# Mutating a minibinder against a grass gamma-glutamylcyclotransferase

The starting design is a 67-residue helical minibinder, and its target is a putative gamma-glutamylcyclotransferase from the grass family, Poaceae. All structures and outcomes here come from a structure prediction model, so real binding may differ.

Target sequence: MAMTPPPPAPAAATGPHNVFVYGSLMADEVVRAILNRVPPAVPAILPDYHRFSIKGRIYPAILPVQSKRVAGLVITGVTEEELQVLDAFEDVEYTRTRVEVSLTDSSEKMLADAYVWSDAEDPDLYGEWDFEEWKKLHKKDFLAMTNGFMHEREQPESKTRVETYQSFMQQREQPTPGGQLDG

Starting design: SLMREMFKLLREAFEKGYFEIYSKVRELLKEARAIRDRNGGFSEEDLKELSKKKEKLKEMIKEKDNQ

Predicted structure:
């Protein structure tokens, strides 16, 4: 009578998936560039994590830090196929990690996947990454680079996201990174 | 740990613009992650083989530094 929507026999679940995003994926334009749609999203807080800036990058990283919190969004209804696209986009620099977040509107707890920085002792992590600053200074360039990456992904011998962005940045004028002062 | 050292090499290759080496370190990280996830860790033989590959990539970076 009642049907259970089981995850598939493979190690990965079939979905739907909840994904907590805290950086560029909080911008609908970026999500659309990567997934070709904008799934529903709700505000959420990830406790005991901190959102760092990364030297030489315009996107952030999170790592566990006791008593810190990260404000972001939970994207809901993400399919298994879409999750695999996100895994490829985040590549080896991030590790997909199951976390528990609190929904801002309801205080309800929810399990979600988050992309946590893979190198917990990375000395290049610093400060606190600011989404409003990123939207003002970096969003258009980031979106252009992301669109280029998604297009090239369909080609033989495609570059990774990091390689694509570095090539793109070398061909363009860039704002001075916010790391001019000792961090 | 072995994974941390590989990420250090990945970061170094990126910062120096050595993108062929970056790609090779990336592939080694994917291999190591797959082994760890499949087996729940690394065997002594896994560590030996992965460390050997890592040291070769480290030497490639040093050689490129001297050019």
């Amino acid at each position: 009578m009642a049907m259970t929507p089981p995850p598939p026999a493979p190690a990965a679940a079939t979905g739907p998936h909840n994904v907590f995003v805290y950086g560029s994926l909080m911008a609908d334009e970026v999500v659309r560039a990567i997934l070709n749609r904008v799934p529903p999203a709700v505000p959420a807080i990830l406790p005991d994590y901190h959102r760092f800036s990364i030297k030489g990058r315009i996107y952030p990283a999170i790592l566990p830090v006791q008593s810190k919190r990260v404000a972001g969004l939970v994207i809901t209804g993400v399919t298994e196929e879409e999750l695999q696209v996100l895994d490829a986009f985040e590549d080896v620099e991030y590790t997909r990690t199951r976390v528990e977040v609190s929904l801002t509107d309801s205080s309800e707890k929810m399990l979600a996947d988050a992309y946590v920085w893979s190198d917990a002792e990375d000395p290049d992590l610093y400060g606190e990454w600011d989404f409003e600053e990123w939207k003002k200074l970096h969003k258009k360039d980031f979106l252009a680079m992301t669109n280029g990456f998604m297009h090239e992904r369909e080609q033989p011998e495609s570059k990774t996201r990091v390689e694509t962005y570095q090539s793109f940045m070398q061909q363009r004028e860039q704002p001075t990174p916010g790391g001019q002062l000792d961090g | 740990s072995l994974m941390r050292e590989m990420f250090k090499l990945l970061r170094e290759a990126f910062e120096k613009g050595y993108f062929e080496i970056y790609s090779k370190v990336r592939e080694l990280l994917k291999e190591a992650r797959a082994i760890r996830d499949r087996n729940g860790g690394f065997s002594e033989e896994d560590l030996k083989e992965l460390s050997k590959k890592k040291e070769k990539l480290k030497e490639m970076i040093k050689e490129k530094d001297n050019q």

Two binder helices lie across a largely acidic surface. On helix 1, R4, F7 and R11 meet the target loop from S118 to P123, while F14 reaches target R57, V162 and Q166. On helix 2, F19 and Y22 lean on the target helix carrying V162, E163 and Q166, and R26, L29, K30 and R33 surround target V92.

Each design is compared with the working design, the best one so far. Mutations are always in the binder.

## Y22F

Q: What happens when Y22, on helix 2, becomes phenylalanine?

A: The design scores below the working design. Y22 rests against target V162 and E163, but with F22 the model cannot place the binder reliably. Only a hydroxyl is removed, and the original contacts do not explain why it matters.

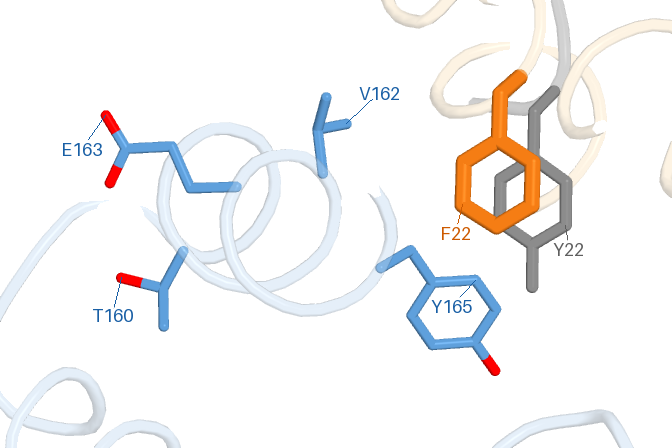
Y22F near target T160, V162 and E163, with the old side chain gray, the new one orange and target residues blue. Each close-up shows one of several predicted models, with close polar atoms joined by dashes; only those that persist from model to model count as bonds in the text.

## F7I and S23E

Q: How do F7I on helix 1 and S23E on helix 2 fare together?

A: The pair is predicted to be deleterious, and the binder's position becomes uncertain. Isoleucine may not replace the ring of F7 against target S118 and D119. Alternatively, glutamate may be repelled by target E163, which S23 only grazes.

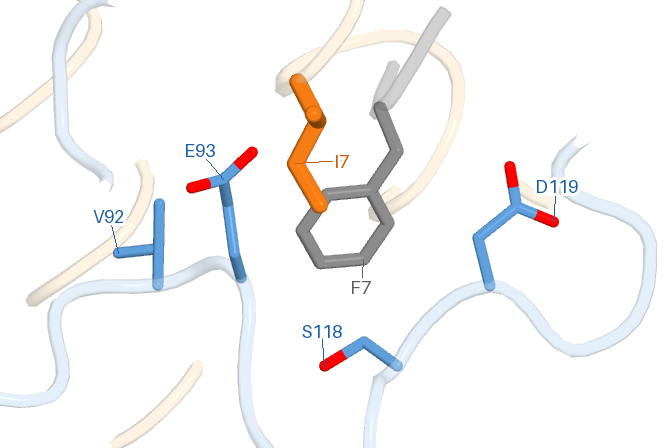
F7I beside target V92, E93, S118 and D119.

## R33K

Q: What does lysine do in place of R33 on helix 2?

A: It is predicted to be neutral. R33 hydrogen-bonds to target T95, S118 and the V92 backbone. K33 keeps the V92 bond, adds one to the target Y94 backbone and rests on T95, while binder R11 and F19 lose contact with target P123 and Q166. Arginine's particular bonding pattern seems dispensable.

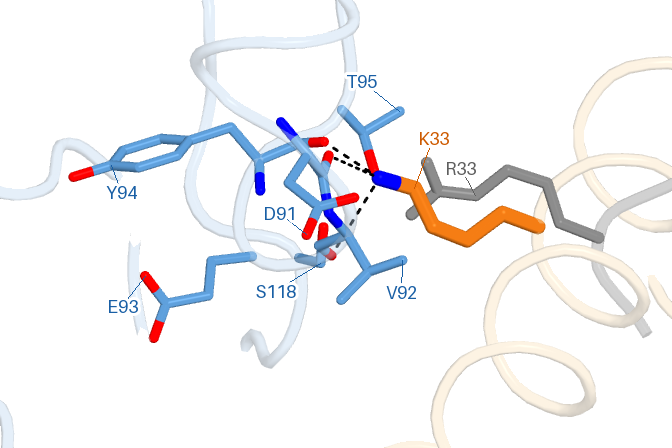
R33K with target V92, Y94, T95 and S118.

## R4E and F19P

Q: What follows from combining R4E on helix 1 with F19P on helix 2?

A: The design scores level with the working design. E4 gives up the salt bridge to target E121, and P19 merely brushes target E163 where F19 lay against Q166. Neither lost contact appears essential at this stage.

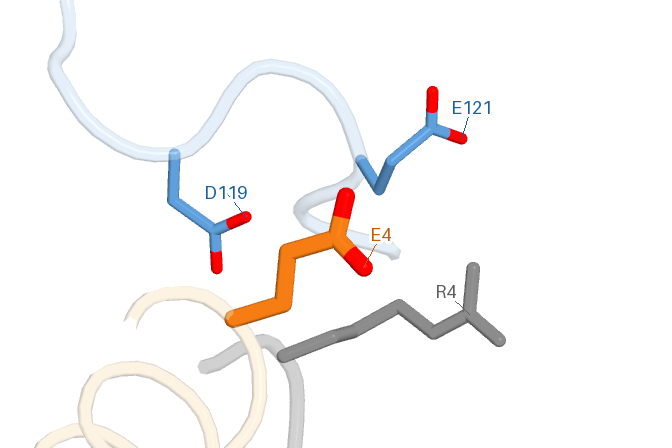
R4E near target D119 and E121.

## R11H and K30P

Q: How does the binder respond to R11H on helix 1 plus K30P on helix 2?

A: It scores below the working design, with no dependable placement. Mostly uncharged, histidine is a poor substitute in R11's salt bridges to target D119 and D122. Proline replaces a lysine that touches target V92 and may also bend the helix. Either could be responsible.

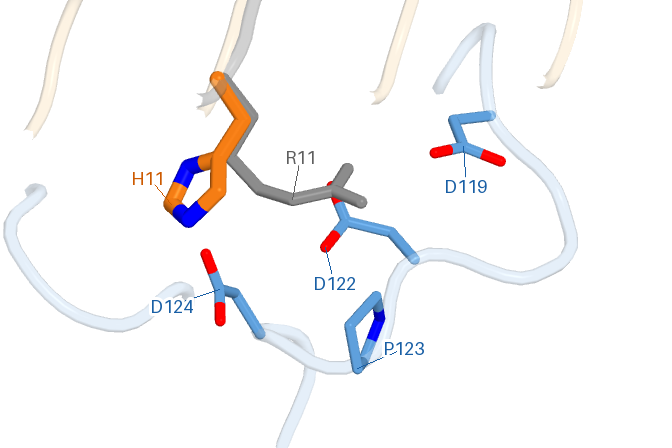
R11H, laid onto the earlier design's pose, near target D119, D122, P123 and D124.

## F14L and R33Q

Q: What is the effect of F14L on helix 1 together with R33Q on helix 2?

A: The pair is predicted to be strongly beneficial, and both mutations enter the working design. L14 keeps the contacts with target V162 and Q166 but leaves R57. Q33 retains only the hydrogen bond to the target V92 backbone.

The helix 1 arginines also change partners. R4 moves its salt bridge from target E121 to D119. R11 leaves target D119 and D122, and now bonds to the K55 backbone and pairs with D124. The smaller side chains may let the binder settle better, though neither can be credited alone.

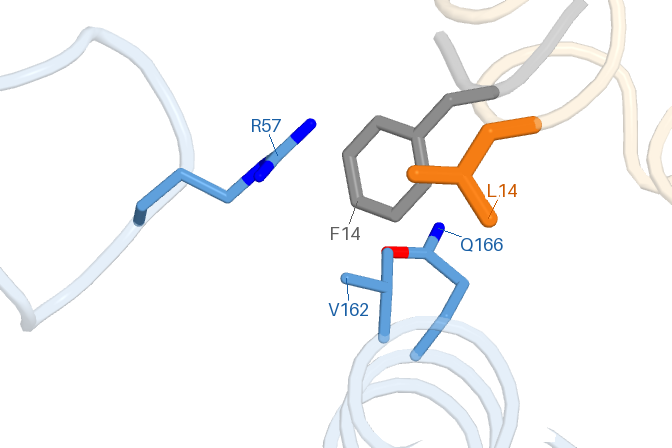
F14L beside target R57, V162 and Q166.

## K24E

Q: Does reversing the charge of K24 on helix 2 matter?

A: K24E is predicted to be neutral. Neither side chain makes a lasting contact with the target, which probably explains the indifference to charge.

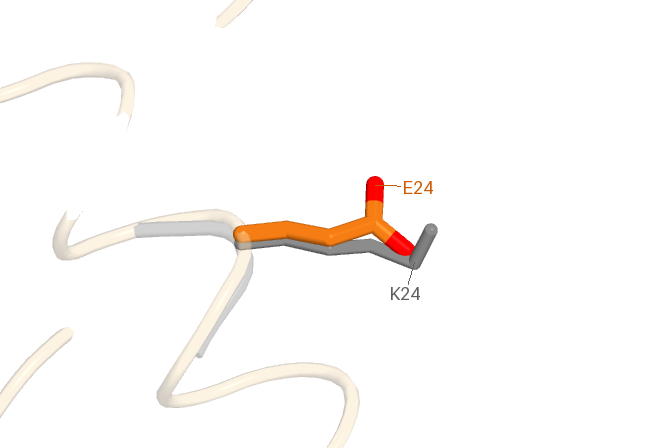
K24E, with no target residue close enough to draw.

## Y22F alongside L14 and Q33

Q: How does Y22F fare now that the working design carries L14 and Q33?

A: This time it scores about the same, and Y22 stays. F22 keeps the contact with target E163 and adds V162, while binder Q33 and R36 gain hydrogen bonds to target S118 and T95. The ring alone seems sufficient here, so the same mutation can behave differently as its surroundings change.

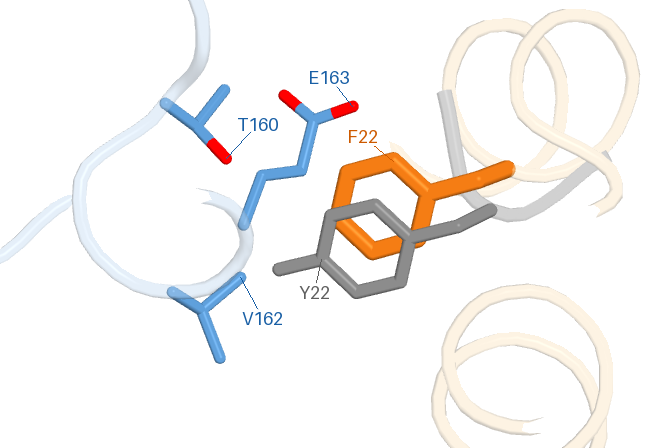
Y22F with target T160, V162 and E163.

## S1R and F19A

Q: What comes of S1R at the N-terminus with F19A on helix 2?

A: The design scores far below the working design, and its docking is unresolved. S1 only skims target E121, whereas alanine removes a ring that lies against target Q166. That loss might matter, but proline was tolerated at 19 earlier, so the cause is unclear.

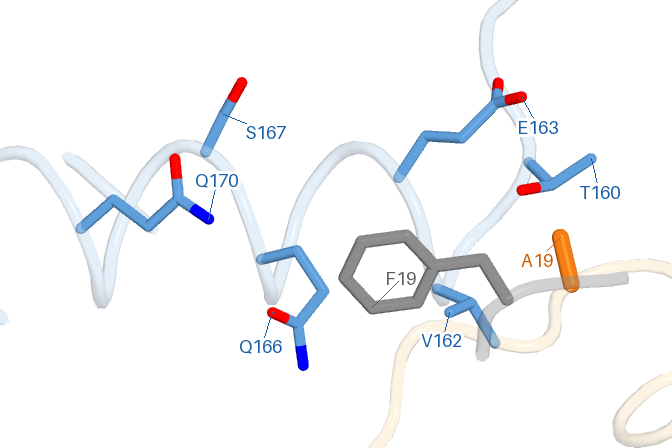
F19A near target V162, E163 and Q166.

## R11H and Y22N

Q: What if R11H is paired with Y22N?

A: The combination is predicted to be strongly deleterious, leaving no trustworthy arrangement of the two proteins. Histidine is probably too short to bridge the target K55 backbone and D124 as R11 does. Asparagine removes the ring against target E163. Both helices are altered, so the blame cannot be divided.

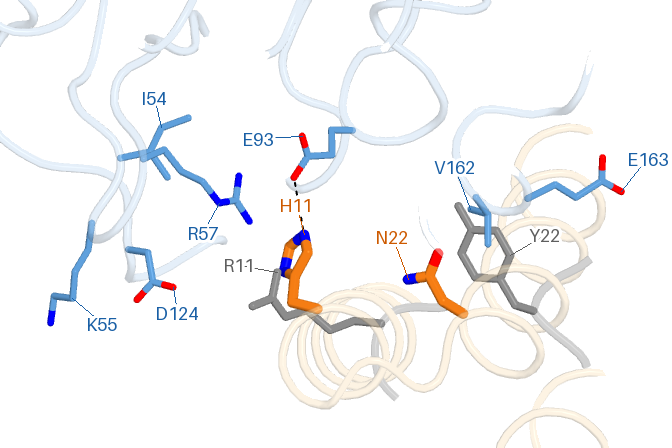
R11H and Y22N with target K55, R57, D124, V162 and E163.

## S23Y and K30Y

Q: How do two tyrosines on helix 2, S23Y and K30Y, perform?

A: They score far below the working design, despite new contacts. Y23 touches target T160 and hydrogen-bonds to E163. Y30 keeps the contact with target V92, bonds to its backbone and to D91, and reaches target P6 and P7. Binder Y22, however, loses target E163. The bulky rings may disturb how the helix sits, but the contacts do not clearly account for the drop.

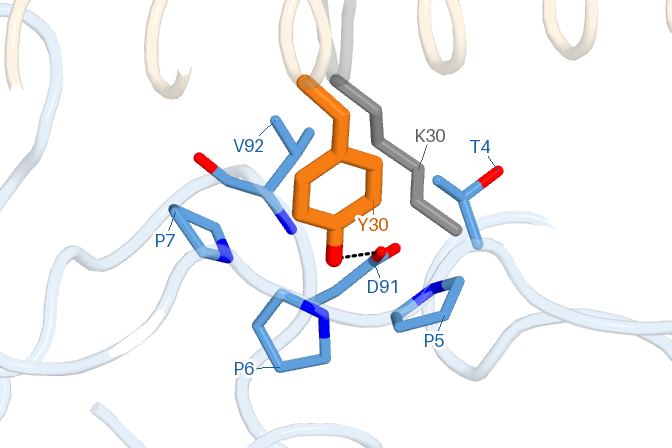
K30Y beside target P6, P7, D91 and V92.

## R11L and F19Y

Q: What results from R11L on helix 1 with F19Y on helix 2?

A: A strongly deleterious effect is predicted, and the model finds no convincing placement. Leucine can form neither R11's hydrogen bond to the target K55 backbone nor its salt bridge to D124. Tyrosine only adds a hydroxyl to the ring by target Q166. Losing R11 is the likelier cause, though it is not tested alone.

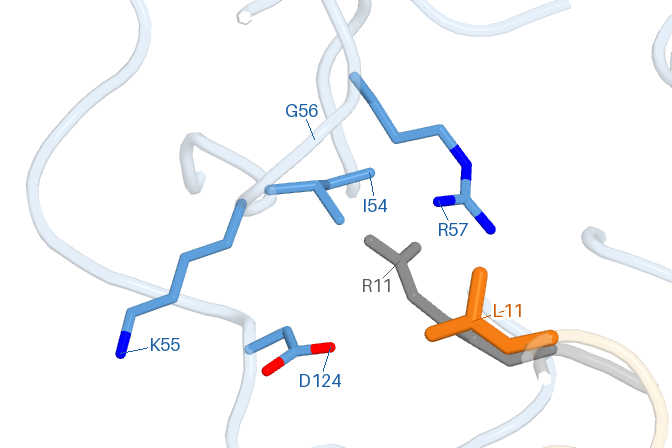
R11L near target K55, R57 and D124.

## S23H and L29I

Q: What do S23H and L29I, both on helix 2, bring?

A: The design scores far above the working design and takes its place. S23 and L29 make only glancing contacts, whereas H23 lies against target E163 and hydrogen-bonds to it, and I29 fits against target V92. Binder Y22 also gains a hydrogen bond to target T160.

Y23 bonded to E163 too, so that bond alone does not guarantee a gain. The benefit may come from a closer fit at either position or both.

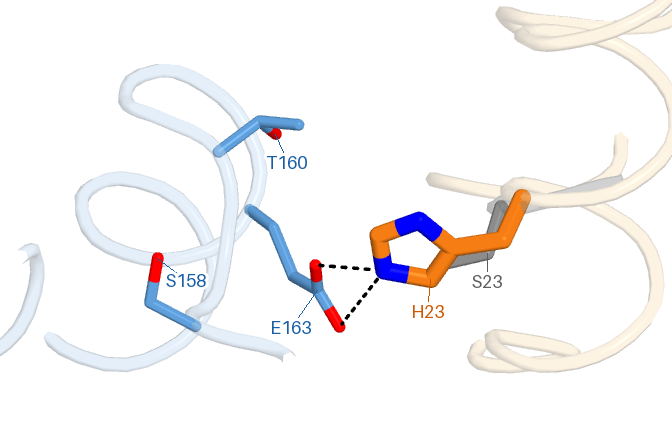
S23H with target S158, T160 and E163.

## R4E and E31K

Q: How do the charge reversals R4E on helix 1 and E31K on helix 2 fare?

A: Together they score far below the working design. R4 lies along target D119, E121 and P123, forming a salt bridge with D119, whereas E4 faces the like charge of E121. The binder shifts, and R11 abandons target K55 and D124 for D119 and D122.

Position 31 makes no lasting contact either way, so R4E is the likelier cause. It was tolerated earlier alongside F19P, which suggests R4 matters more in the current arrangement.

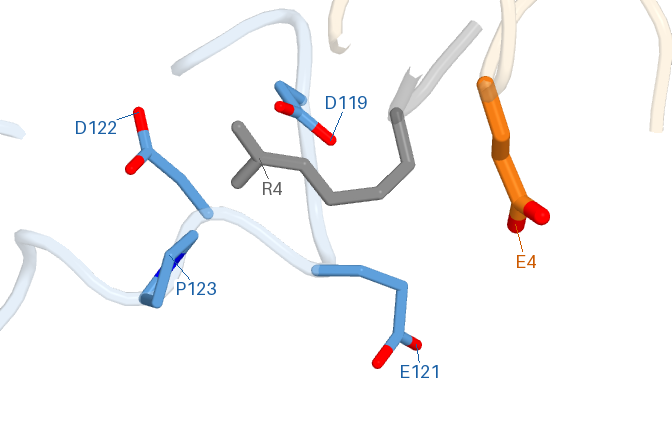
R4E near target D119, E121, D122 and P123.

## L10Y

Q: What happens when L10 on helix 1 becomes tyrosine?

A: L10Y is predicted to be beneficial and joins the working design. Leucine hardly reaches target V92, while tyrosine lies against both V92 and E93. The longer, flat side chain probably fills spare room at the interface.

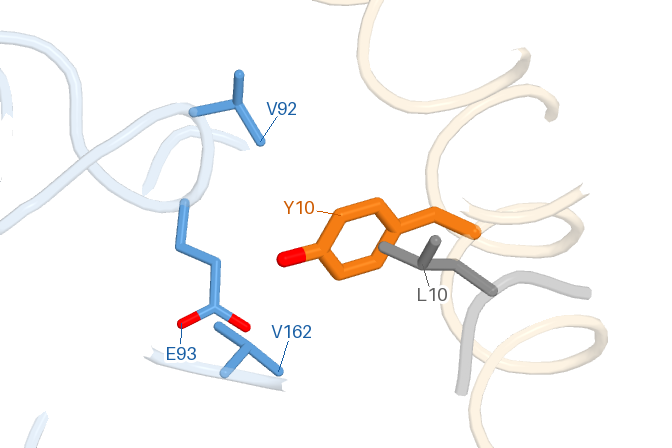
L10Y beside target V92, E93 and V162.

## R38Y

Q: What does R38Y on helix 2 change?

A: The prediction is neutral, and R38 stays. Neither residue holds a contact with the target. A few contacts shift elsewhere, with binder L14 losing target V162 for example, but to no net effect.

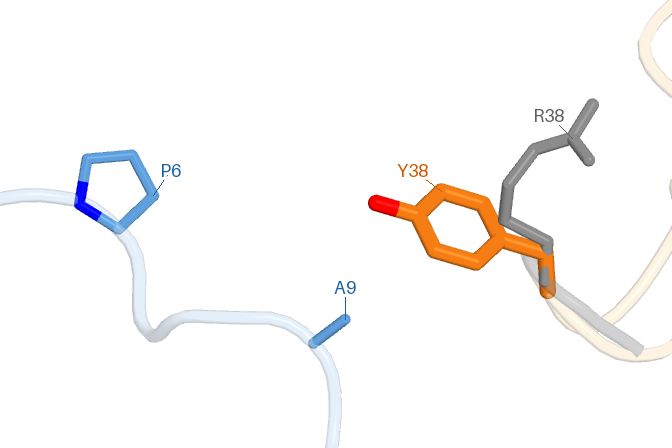
R38Y with target P6 and A9.

## R26W

Q: How does tryptophan do in place of R26 on helix 2?

A: It scores far below the working design. W26 still touches target D91, V92 and T160, but the salt bridge to D91 becomes a hydrogen bond. Binder R4 also loses its hold on target D119 and the E121 backbone. Covering the same residues seems not to replace arginine's charge and flexibility.

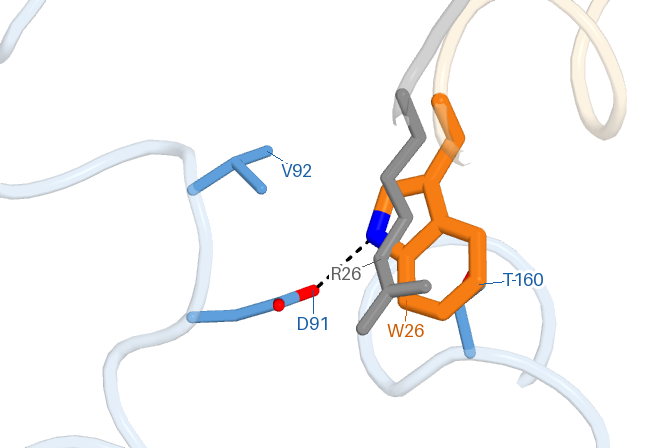
R26W with target D91, V92 and T160.

## The resulting design

The best design carries L10Y, F14L, S23H, L29I and R33Q. It scores far above the start, and its interface is predicted with confidence.

Final design: SLMREMFKLYREALEKGYFEIYHKVRELIKEAQAIRDRNGGFSEEDLKELSKKKEKLKEMIKEKDNQ

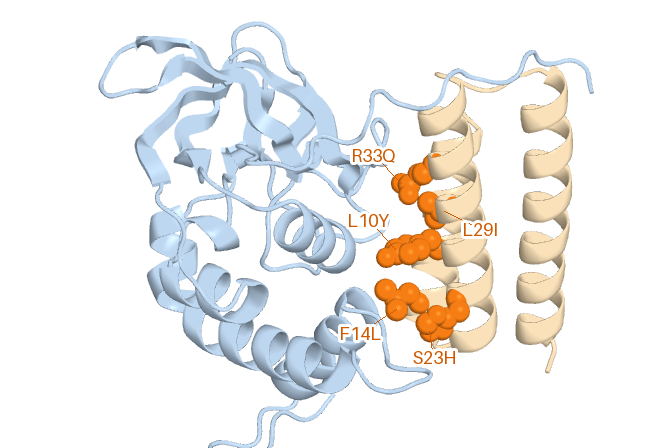
The whole final complex, with the target pale blue, the binder pale orange and side chains that differ from the start as orange spheres.

## What this target wants from a binder

The predictions favor arginines facing the target's acidic loops: R4 at D119 and D122, R11 at D124 and the K55 backbone, and R26 at D91. The evidence is cleanest for R26, since R4 and R11 change only alongside other mutations.

They also favor close packing around target V92, supplied by binder F7, Y10, I29 and K30, with Q33 donating a hydrogen bond to its backbone. Of these, only Y10 shows a benefit on its own. Along target T160 to Q166, the preferred design offers leucine at 14, aromatic rings at 19 and 22, and a hydrogen-bonding histidine at 23. Binder positions 24 and 38, away from the contacts, tolerate the changes tried.

The predictions argue against tryptophan at 26, tyrosines at both 23 and 30, replacing R11 and, in the later arrangement, an acid at 4. Extra contacts alone do not ensure a better predicted design, and a mutation's effect is worth rechecking whenever the rest of the interface changes.